Side-chain edits in a minibinder against a MarR family regulator

The target is a DNA-binding transcriptional regulator of the MarR family.

Target sequence: MTPTAATERLTDRELAVWRSLLDTTGELRRLLSSELQRVELSTGDYAVLLALTEAADRTLRSSELADAIDWERSRVSHHLGRMEKRGLIRRTECPGDNRGALVVLTEDGYEAIRRASGPHLRAVKRLFADALRPDQLDALAGALESIQNHLDRAAADPDINTDPDTNTDTDTDTTEGHRR

Starting binder, 69 residues: SLKERLKELLKELLEKYSLDEASEYLKKHAGEFGATPEIFDDAFSFAKFYRNLSIEENIDFIVAFYEER

The predicted pose of the binder on its target:
């Protein structure tokens, strides 16, 4: 019962599902971005505002925000500058701290995501949730849980930590593991 | 206004009860707010999307969804 080349490559079904995941989530993102424009937010604005709303004291380091929205740190810094000009966030530079600037949600930023919440989540319901039967939603939840558990085990596995700088069990700097 | 009555009621409910219990109460009384049970079911489910919210923040998001329906 020897694994063959199939162990190291995707099956046709796996490839089709992977491509469908990419295409479907990409289209969903584009449609949801369009809905956010109606409340004068970009997808990036919403992602930053969401992360800050959920954070203790509505405060995060810019490095944490870069991880949360999967952007390069320089792009995050530029985007935060635009959000600060609009009064949605405020920044305090922290020279010598490699985690980056301290970013705080303003009252205007909080109001902006509060106003956007209904339209955004109704769009999620219309574009995503309504397309699924209850059994399909349950199956998707199970599949996502399986993938997340696998990713969590992979992040904790010493063999995967071939990067010598990832010795600590608690410092897994992946986007999927960041929010757990 | 119905909005202000809803906000006041939510404050009272969430000081004593869970989000789920408050949701069930409002679903039974949805007509008093010009709404259907589904509107409150959705509003409370949407509020659960946001993590680490205070009671006041939960109320703010629930009311926002109610207003935007």
């Amino acid at each position: 019962m020897t694994p063959t080349a199939a162990t190291e490559r995707l099956t046709d079904r796996e490839l089709a599902v992977w491509r469908s995941l990419l295409d479907t989530t990409g289209e969903l993102r584009r449609l949801l971005s369009s809905e956010l424009q109606r409340v004068e937010l970009s997808t990036g604005d919403y992602a930053v505002l969401l992360a800050l709303t959920e954070a203790a004291d509505r405060t995060l380091r810019s490095s944490e925000l870069a991880d949360a929205i999967d952007w390069e740190r320089s792009r995050v810094s530029h985007h935060l500058g635009r959000m600060e000009k609009r009064g949605l966030i405020r920044r305090t530079e922290c020279p010598g701290d490699n985690r980056g600037a301290l970013v705080v949600l303003t009252e205007d930023g909080y109001e902006a995501i509060r106003r956007a919440s209904g339209p955004h989540l109704r769009a999620v319901k219309r574009l995503f949730a309504d397309a699924l039967r209850p059994d399909q939603l349950d199956a998707l939840a199970g599949a996502l849980e399986s993938i997340q558990n696998h990713l969590d085990r992979a992040a904790a596995d010493p063999d995967i930590n071939t990067d010598p700088d990832t010795n600590t069990d608690t410092d897994t700097d992946t986007t999927e593991g960041h929010r757990r | 206004s119905l909005k202000e009555r809803l906000k006041e009621l939510l404050k009272e409910l969430l000081e004593k009860y869970s989000l789920d219990e408050a949701s069930e109460y409002l679903k039974k009384h949805a007509g008093e707010f010009g709404a259907t049970p589904e509107i409150f079911d959705d509003a409370f489910s949407f509020a659960k999307f946001y993590r680490n919210l205070s009671i006041e923040e939960n109320i703010d998001f629930i009311v926002a969804f109610y207003e935007e329906r």

The target's site is mostly helical, with Tyr46, Leu50, Thr53, Glu54 and the loop residue Arg58 in one segment and residues from Tyr110 to Arg122 in another. The binder meets it with helix 3 (Phe46, Phe49), a loop (Tyr50 to Asn52) and helix 4 (Glu57, Asp60, Phe61, Phe65, Glu68). All structures and outcomes here are computed, and none has been measured.

Round 1. If you make p.Tyr50Phe and p.Glu68Gln in this binder, predicted binding goes up. Loop residue 50 loses its hydrogen bond to target Tyr46 and its contact with Leu121, but still rests against Leu50 and Ser117. In helix 4, residue 68 trades packing against target Pro119 for a hydrogen bond to the Arg115 backbone. Either edit could be responsible, and both pass into the running best.

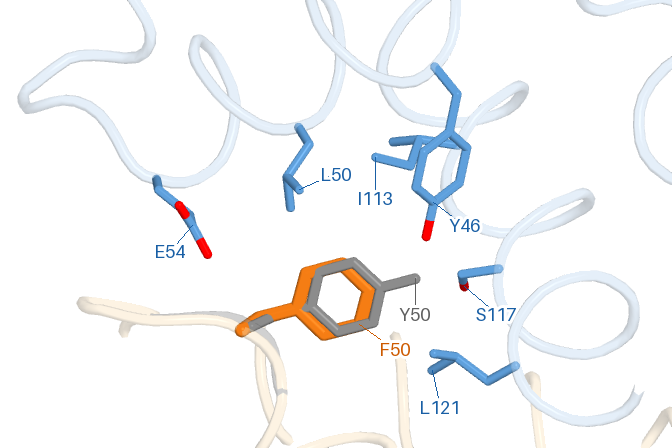
The p.Tyr50Phe edit, old side chain gray and new orange, with target residues including Tyr46, Leu50, Ser117 and Leu121 in blue. Each close-up shows one of several predicted models, with close polar atoms joined by dashes; only those that persist from model to model count as bonds in the text.

Round 2. With p.Arg51Lys and p.Leu53Phe, both in the loop, the modelled affinity falls. Lys51 keeps the backbone hydrogen bond and packing with target Glu54 but lacks arginine's salt bridge. Phe53 settles against target Thr53, which leucine only grazed, while binder Phe61 loses contact with Thr53 and Tyr110. The new ring may displace Phe61, though the edits are not separated. Neither is kept.

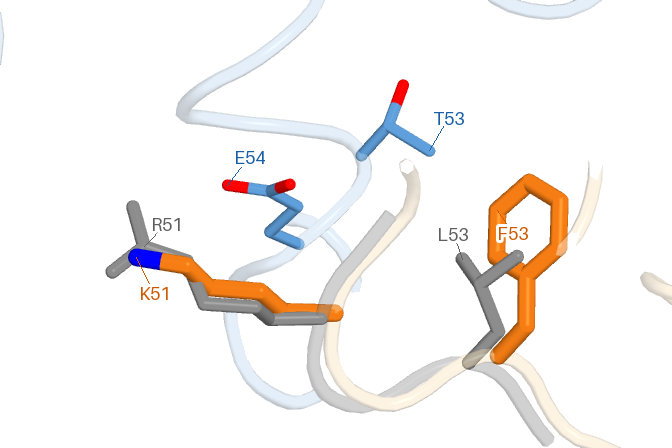
The p.Arg51Lys and p.Leu53Phe edits beside target Thr53 and Glu54.

Round 3. The predicted affinity conferred by p.Phe65Tyr trails that of the running best. Phe65, in helix 4, lies against target Ser117 and Gly118 and has a backbone hydrogen bond with Arg122, whereas tyrosine only brushes Gly118 and Arg122. The added hydroxyl may be hard to accommodate so near the target helix, and Phe65 stays.

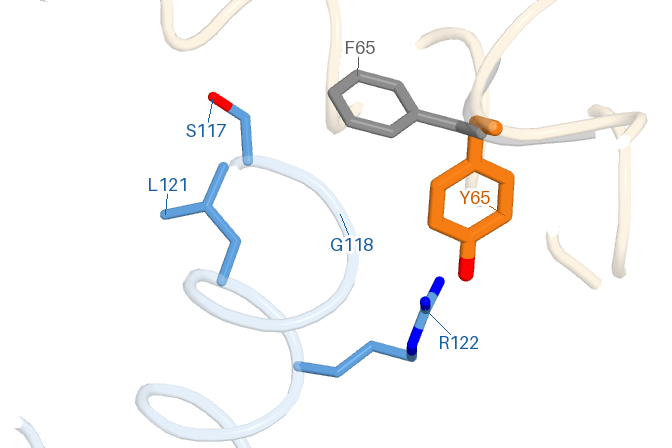
The p.Phe65Tyr edit with target Ser117, Gly118, Leu121 and Arg122.

Round 4. For the binder carrying p.Phe46Trp, association is predicted to be favored over the running best. This helix 3 residue packs against target Leu121 and Arg122 before and after, while binder Glu57 and Asp60 lose packing with target Tyr110 and Arg114, respectively. The contacts do not explain the gain, but Trp46 is carried forward.

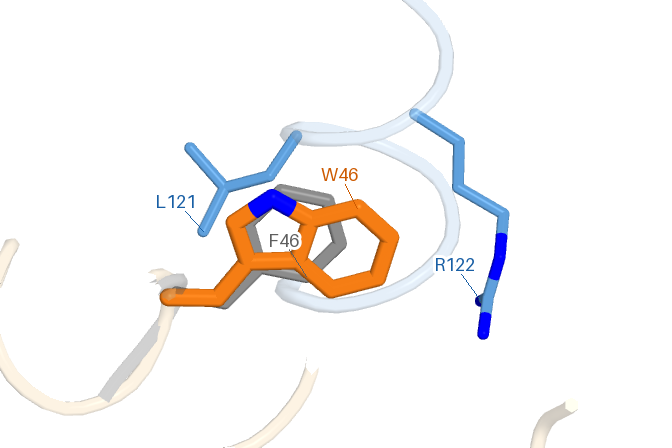
The p.Phe46Trp edit beside target Leu121 and Arg122.

Round 5. Upon p.Phe61Val, the complex is expected to form far less readily. From helix 4, the Phe61 ring reaches target Thr53, Tyr110, Ile113 and Arg114, bridging both segments of the site. With valine, the binder cannot be placed reliably, probably because the short side chain cannot fill that space. Phe61 is retained.

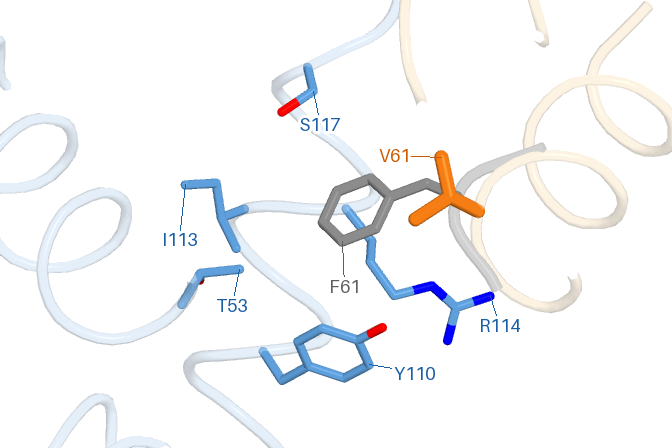
The p.Phe61Val edit among target Thr53, Tyr110, Ile113 and Arg114.

Round 6. Under p.Lys28Glu and p.Phe65Ile, the computed affinity moves sharply downward. Residue 28, in helix 2, has no lasting target contact in either form. Ile65 gives up the ring's packing against target Ser117 and Gly118, and binder Phe61 loses target Ile113, although binder Asp42 gains a salt bridge to Arg122. Poorer packing or an indirect effect of the charge reversal could be responsible, and both edits are dropped.

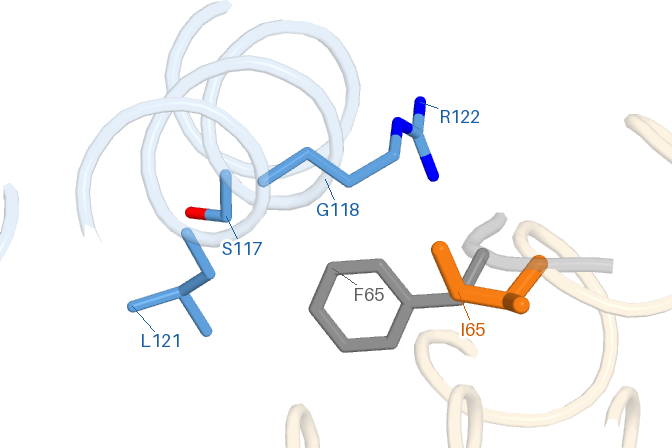
The p.Phe65Ile edit with target Ser117, Gly118, Leu121 and Arg122.

Round 7. If you make p.Arg51Lys and p.Arg69Tyr, predicted binding goes down. Lys51 preserves the contacts with target Glu54, and terminal residue 69 only skims target Arg122 either way. Binder Gln68 exchanges a hydrogen bond to the target Arg114 backbone for one to Arg122. These shifts offer no clear cause, and both arginines stay.

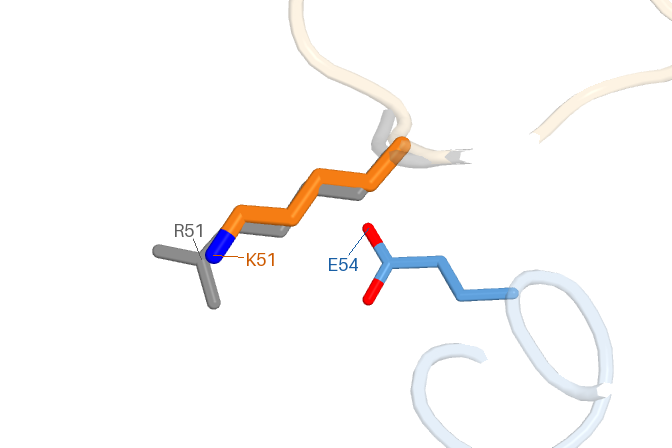
The p.Arg51Lys edit beside target Glu54.

Round 8. With p.Asp60Leu, the modelled affinity falls steeply. Asp60, in helix 4, hydrogen-bonds to target Tyr110 and packs against it, whereas the leucine variant has no dependable bound arrangement. Leucine's side chain cannot accept a hydrogen bond, which suggests that this tyrosine needs a polar partner. The edit is discarded.

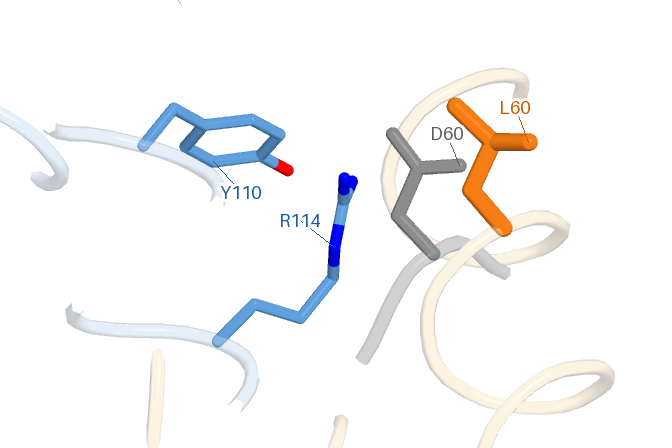
The p.Asp60Leu edit with target Tyr110 and Arg114.

Round 9. The predicted affinity conferred by p.Gln68Glu trails that of the running best. Gln68 hydrogen-bonds to the target backbone at Arg114, Arg115 and Gly118, and glutamate replaces those bonds with a salt bridge to Arg122. An amide can donate hydrogen bonds to backbone carbonyls and a carboxylate cannot, which likely explains the loss. Gln68 stays, and this reversal suggests that it contributes to the gain in round 1.

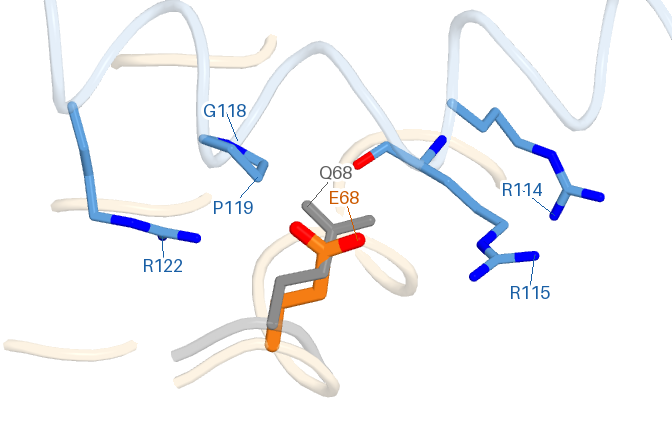
The p.Gln68Glu edit with target Arg114, Arg115, Gly118 and Arg122.

Round 10. For the binder carrying p.Phe61Tyr and p.Arg69Glu, predicted association is strongly disfavored relative to the running best, and no trustworthy complex emerges. Phe61 nestles among target Thr53, Tyr110, Ile113 and Arg114, while Arg69 hardly reaches target Arg122. Burial of a hydroxyl at position 61 is thus a plausible cause, though the charge reversal may contribute. Neither edit is kept.

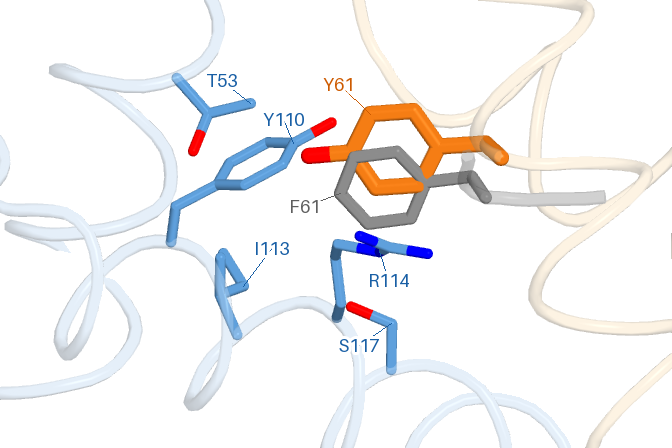
The p.Phe61Tyr edit among target Thr53, Tyr110, Ile113 and Arg114.

Round 11. Upon p.Gln68Ala, the complex is expected to form less readily. Alanine loses the hydrogen bonds to the target backbone at Arg114, Arg115 and Gly118, leaving only a glancing contact with Arg122. Since no charge is introduced, this points to the value of the amide itself, and Gln68 remains.

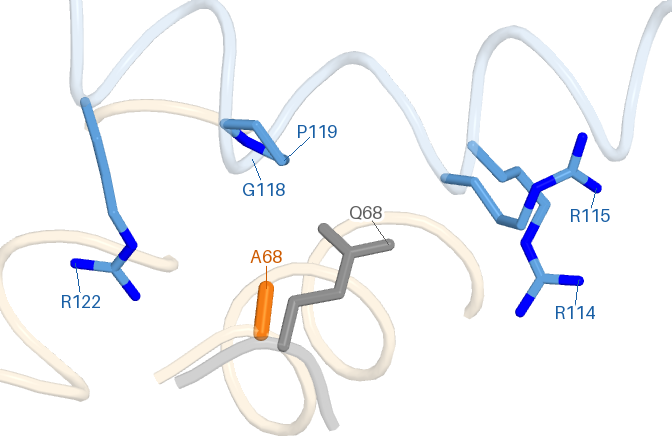
The p.Gln68Ala edit with target Arg114, Arg115, Gly118 and Arg122.

Round 12. Under p.Arg51Met, the computed affinity moves far downward. Arg51 lies against target Glu54 and shares a backbone hydrogen bond with it, but the methionine variant cannot be positioned with confidence. Methionine is long but neutral, so the loop may depend on positive charge near that glutamate. Arg51 is retained.

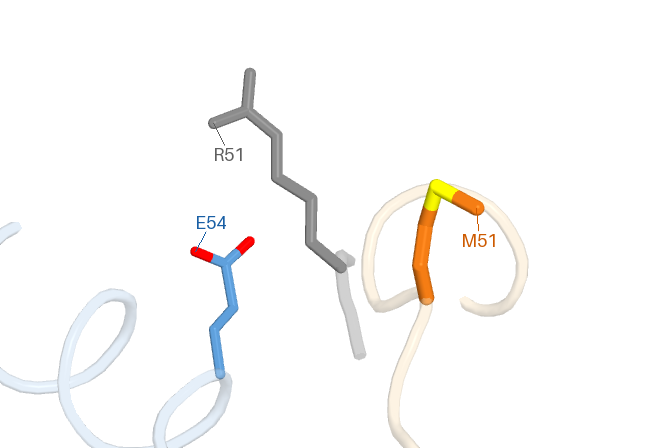
The p.Arg51Met edit beside target Glu54.

Round 13. If you make p.Asn52Gly and p.Arg69Tyr, predicted binding goes down. Loop residue 52 loses its faint contact with target Glu54, and residue 69 remains at the fringe of target Arg122. As in round 7, binder Gln68 loses its bond to the target Arg114 backbone. That loss or a more flexible loop might be the cause, and both edits are dropped.

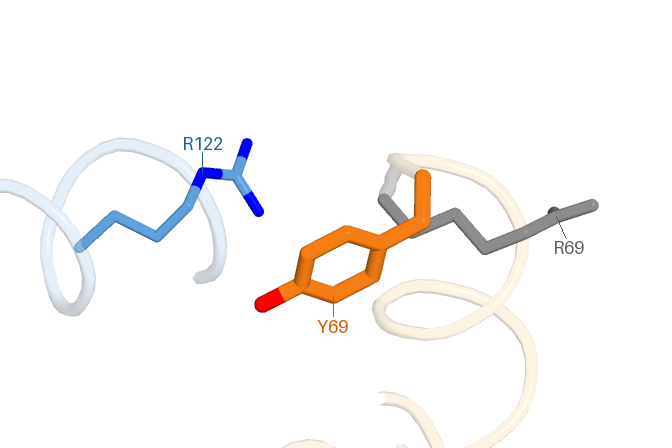
The p.Arg69Tyr edit near target Arg122.

Round 14. With p.Trp46Val, the modelled affinity rises. Valine keeps target Leu121 and trades Arg122 for Ser117. Binder Phe50 gains target Thr53 and Ile113, and binder Phe61 gains Ser117, although binder Phe65 and Gln68 lose contacts with Ser117 and Arg114, respectively. The smaller residue may let the central rings seat more closely, but size alone is no guide, since tryptophan outranks phenylalanine. Val46 is carried forward.

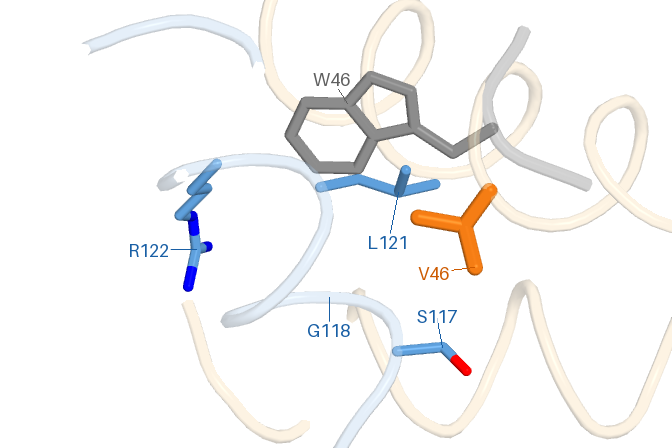
The p.Trp46Val edit with target Ser117, Gly118, Leu121 and Arg122.

Round 15. The predicted affinity conferred by p.Asp60Glu trails that of the running best. Glutamate preserves the hydrogen bond and packing with target Tyr110 but loses contact with Arg114. With charge unchanged, the extra methylene probably spoils the fit, and Asp60 stays.

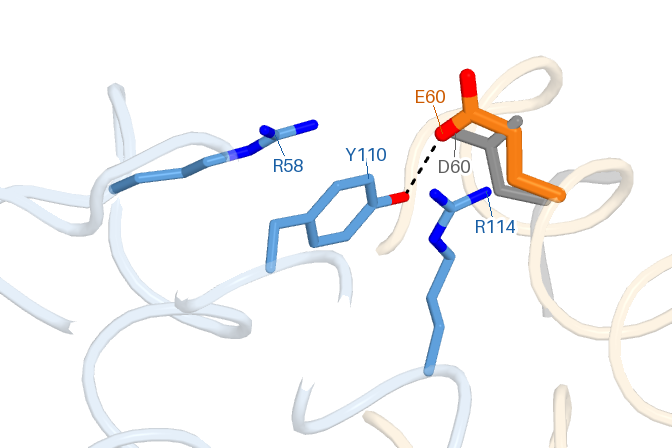
The p.Asp60Glu edit with target Arg58, Tyr110 and Arg114.

Round 16. For the binder carrying p.Leu26Met and p.Phe65Val, predicted association is favored over the running best. Residue 26, in helix 2, has no persistent target contact before or after. Val65 only grazes target Gly118 and Arg122, where the ring packed, but target Arg114 gains a backbone hydrogen bond with binder Asp60 and a salt bridge with binder Glu67. Helix 4 may settle differently, though neither edit can be credited alone. The contrast with the similar isoleucine in round 6 could reflect side-chain size, the partner edits or the presence of Val46. Both edits are kept.

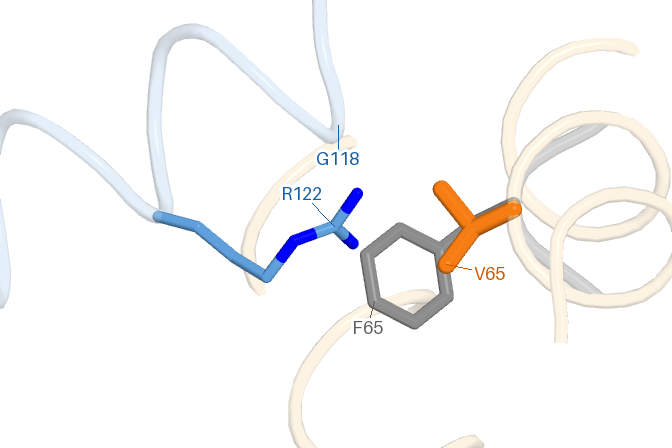
The p.Phe65Val edit near target Gly118 and Arg122.

The round 16 design is the best overall, with a confidently modelled interface and predicted binding far better than the start's. It differs from the start by p.Leu26Met, p.Phe46Val, p.Tyr50Phe, p.Phe65Val and p.Glu68Gln.

Final binder: SLKERLKELLKELLEKYSLDEASEYMKKHAGEFGATPEIFDDAFSVAKFFRNLSIEENIDFIVAVYEQR

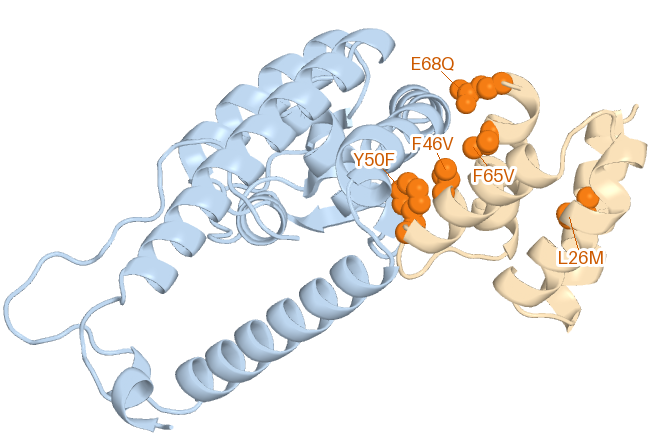
The final complex, target pale blue and binder pale orange, with side chains that differ from the start as orange spheres.

Against this target, the predictions favor a nonpolar center. Binder Phe61 spans target Thr53, Tyr110, Ile113, Arg114 and Ser117, while binder Val46, Phe49 and Phe50 together cover target Leu50, Ser117 and Leu121. Around that center they favor closely matched polar partners: Arg51 for target Glu54, the short Asp60 for Tyr110, and the Gln68 amide for the backbone near Arg115. Binder Glu57 and Glu67 add salt bridges to target Arg58 and Arg114, though neither is tested by an edit.

The predictions disfavor shrinking binder Phe61 to valine, making position 51 or 60 nonpolar, lengthening Asp60 and removing the amide at 68. Tyrosine fares poorly at 65, and at 61 alongside another edit. Position 65 accepts phenylalanine or, in the final setting, valine, so it is best judged together with the rest of the design.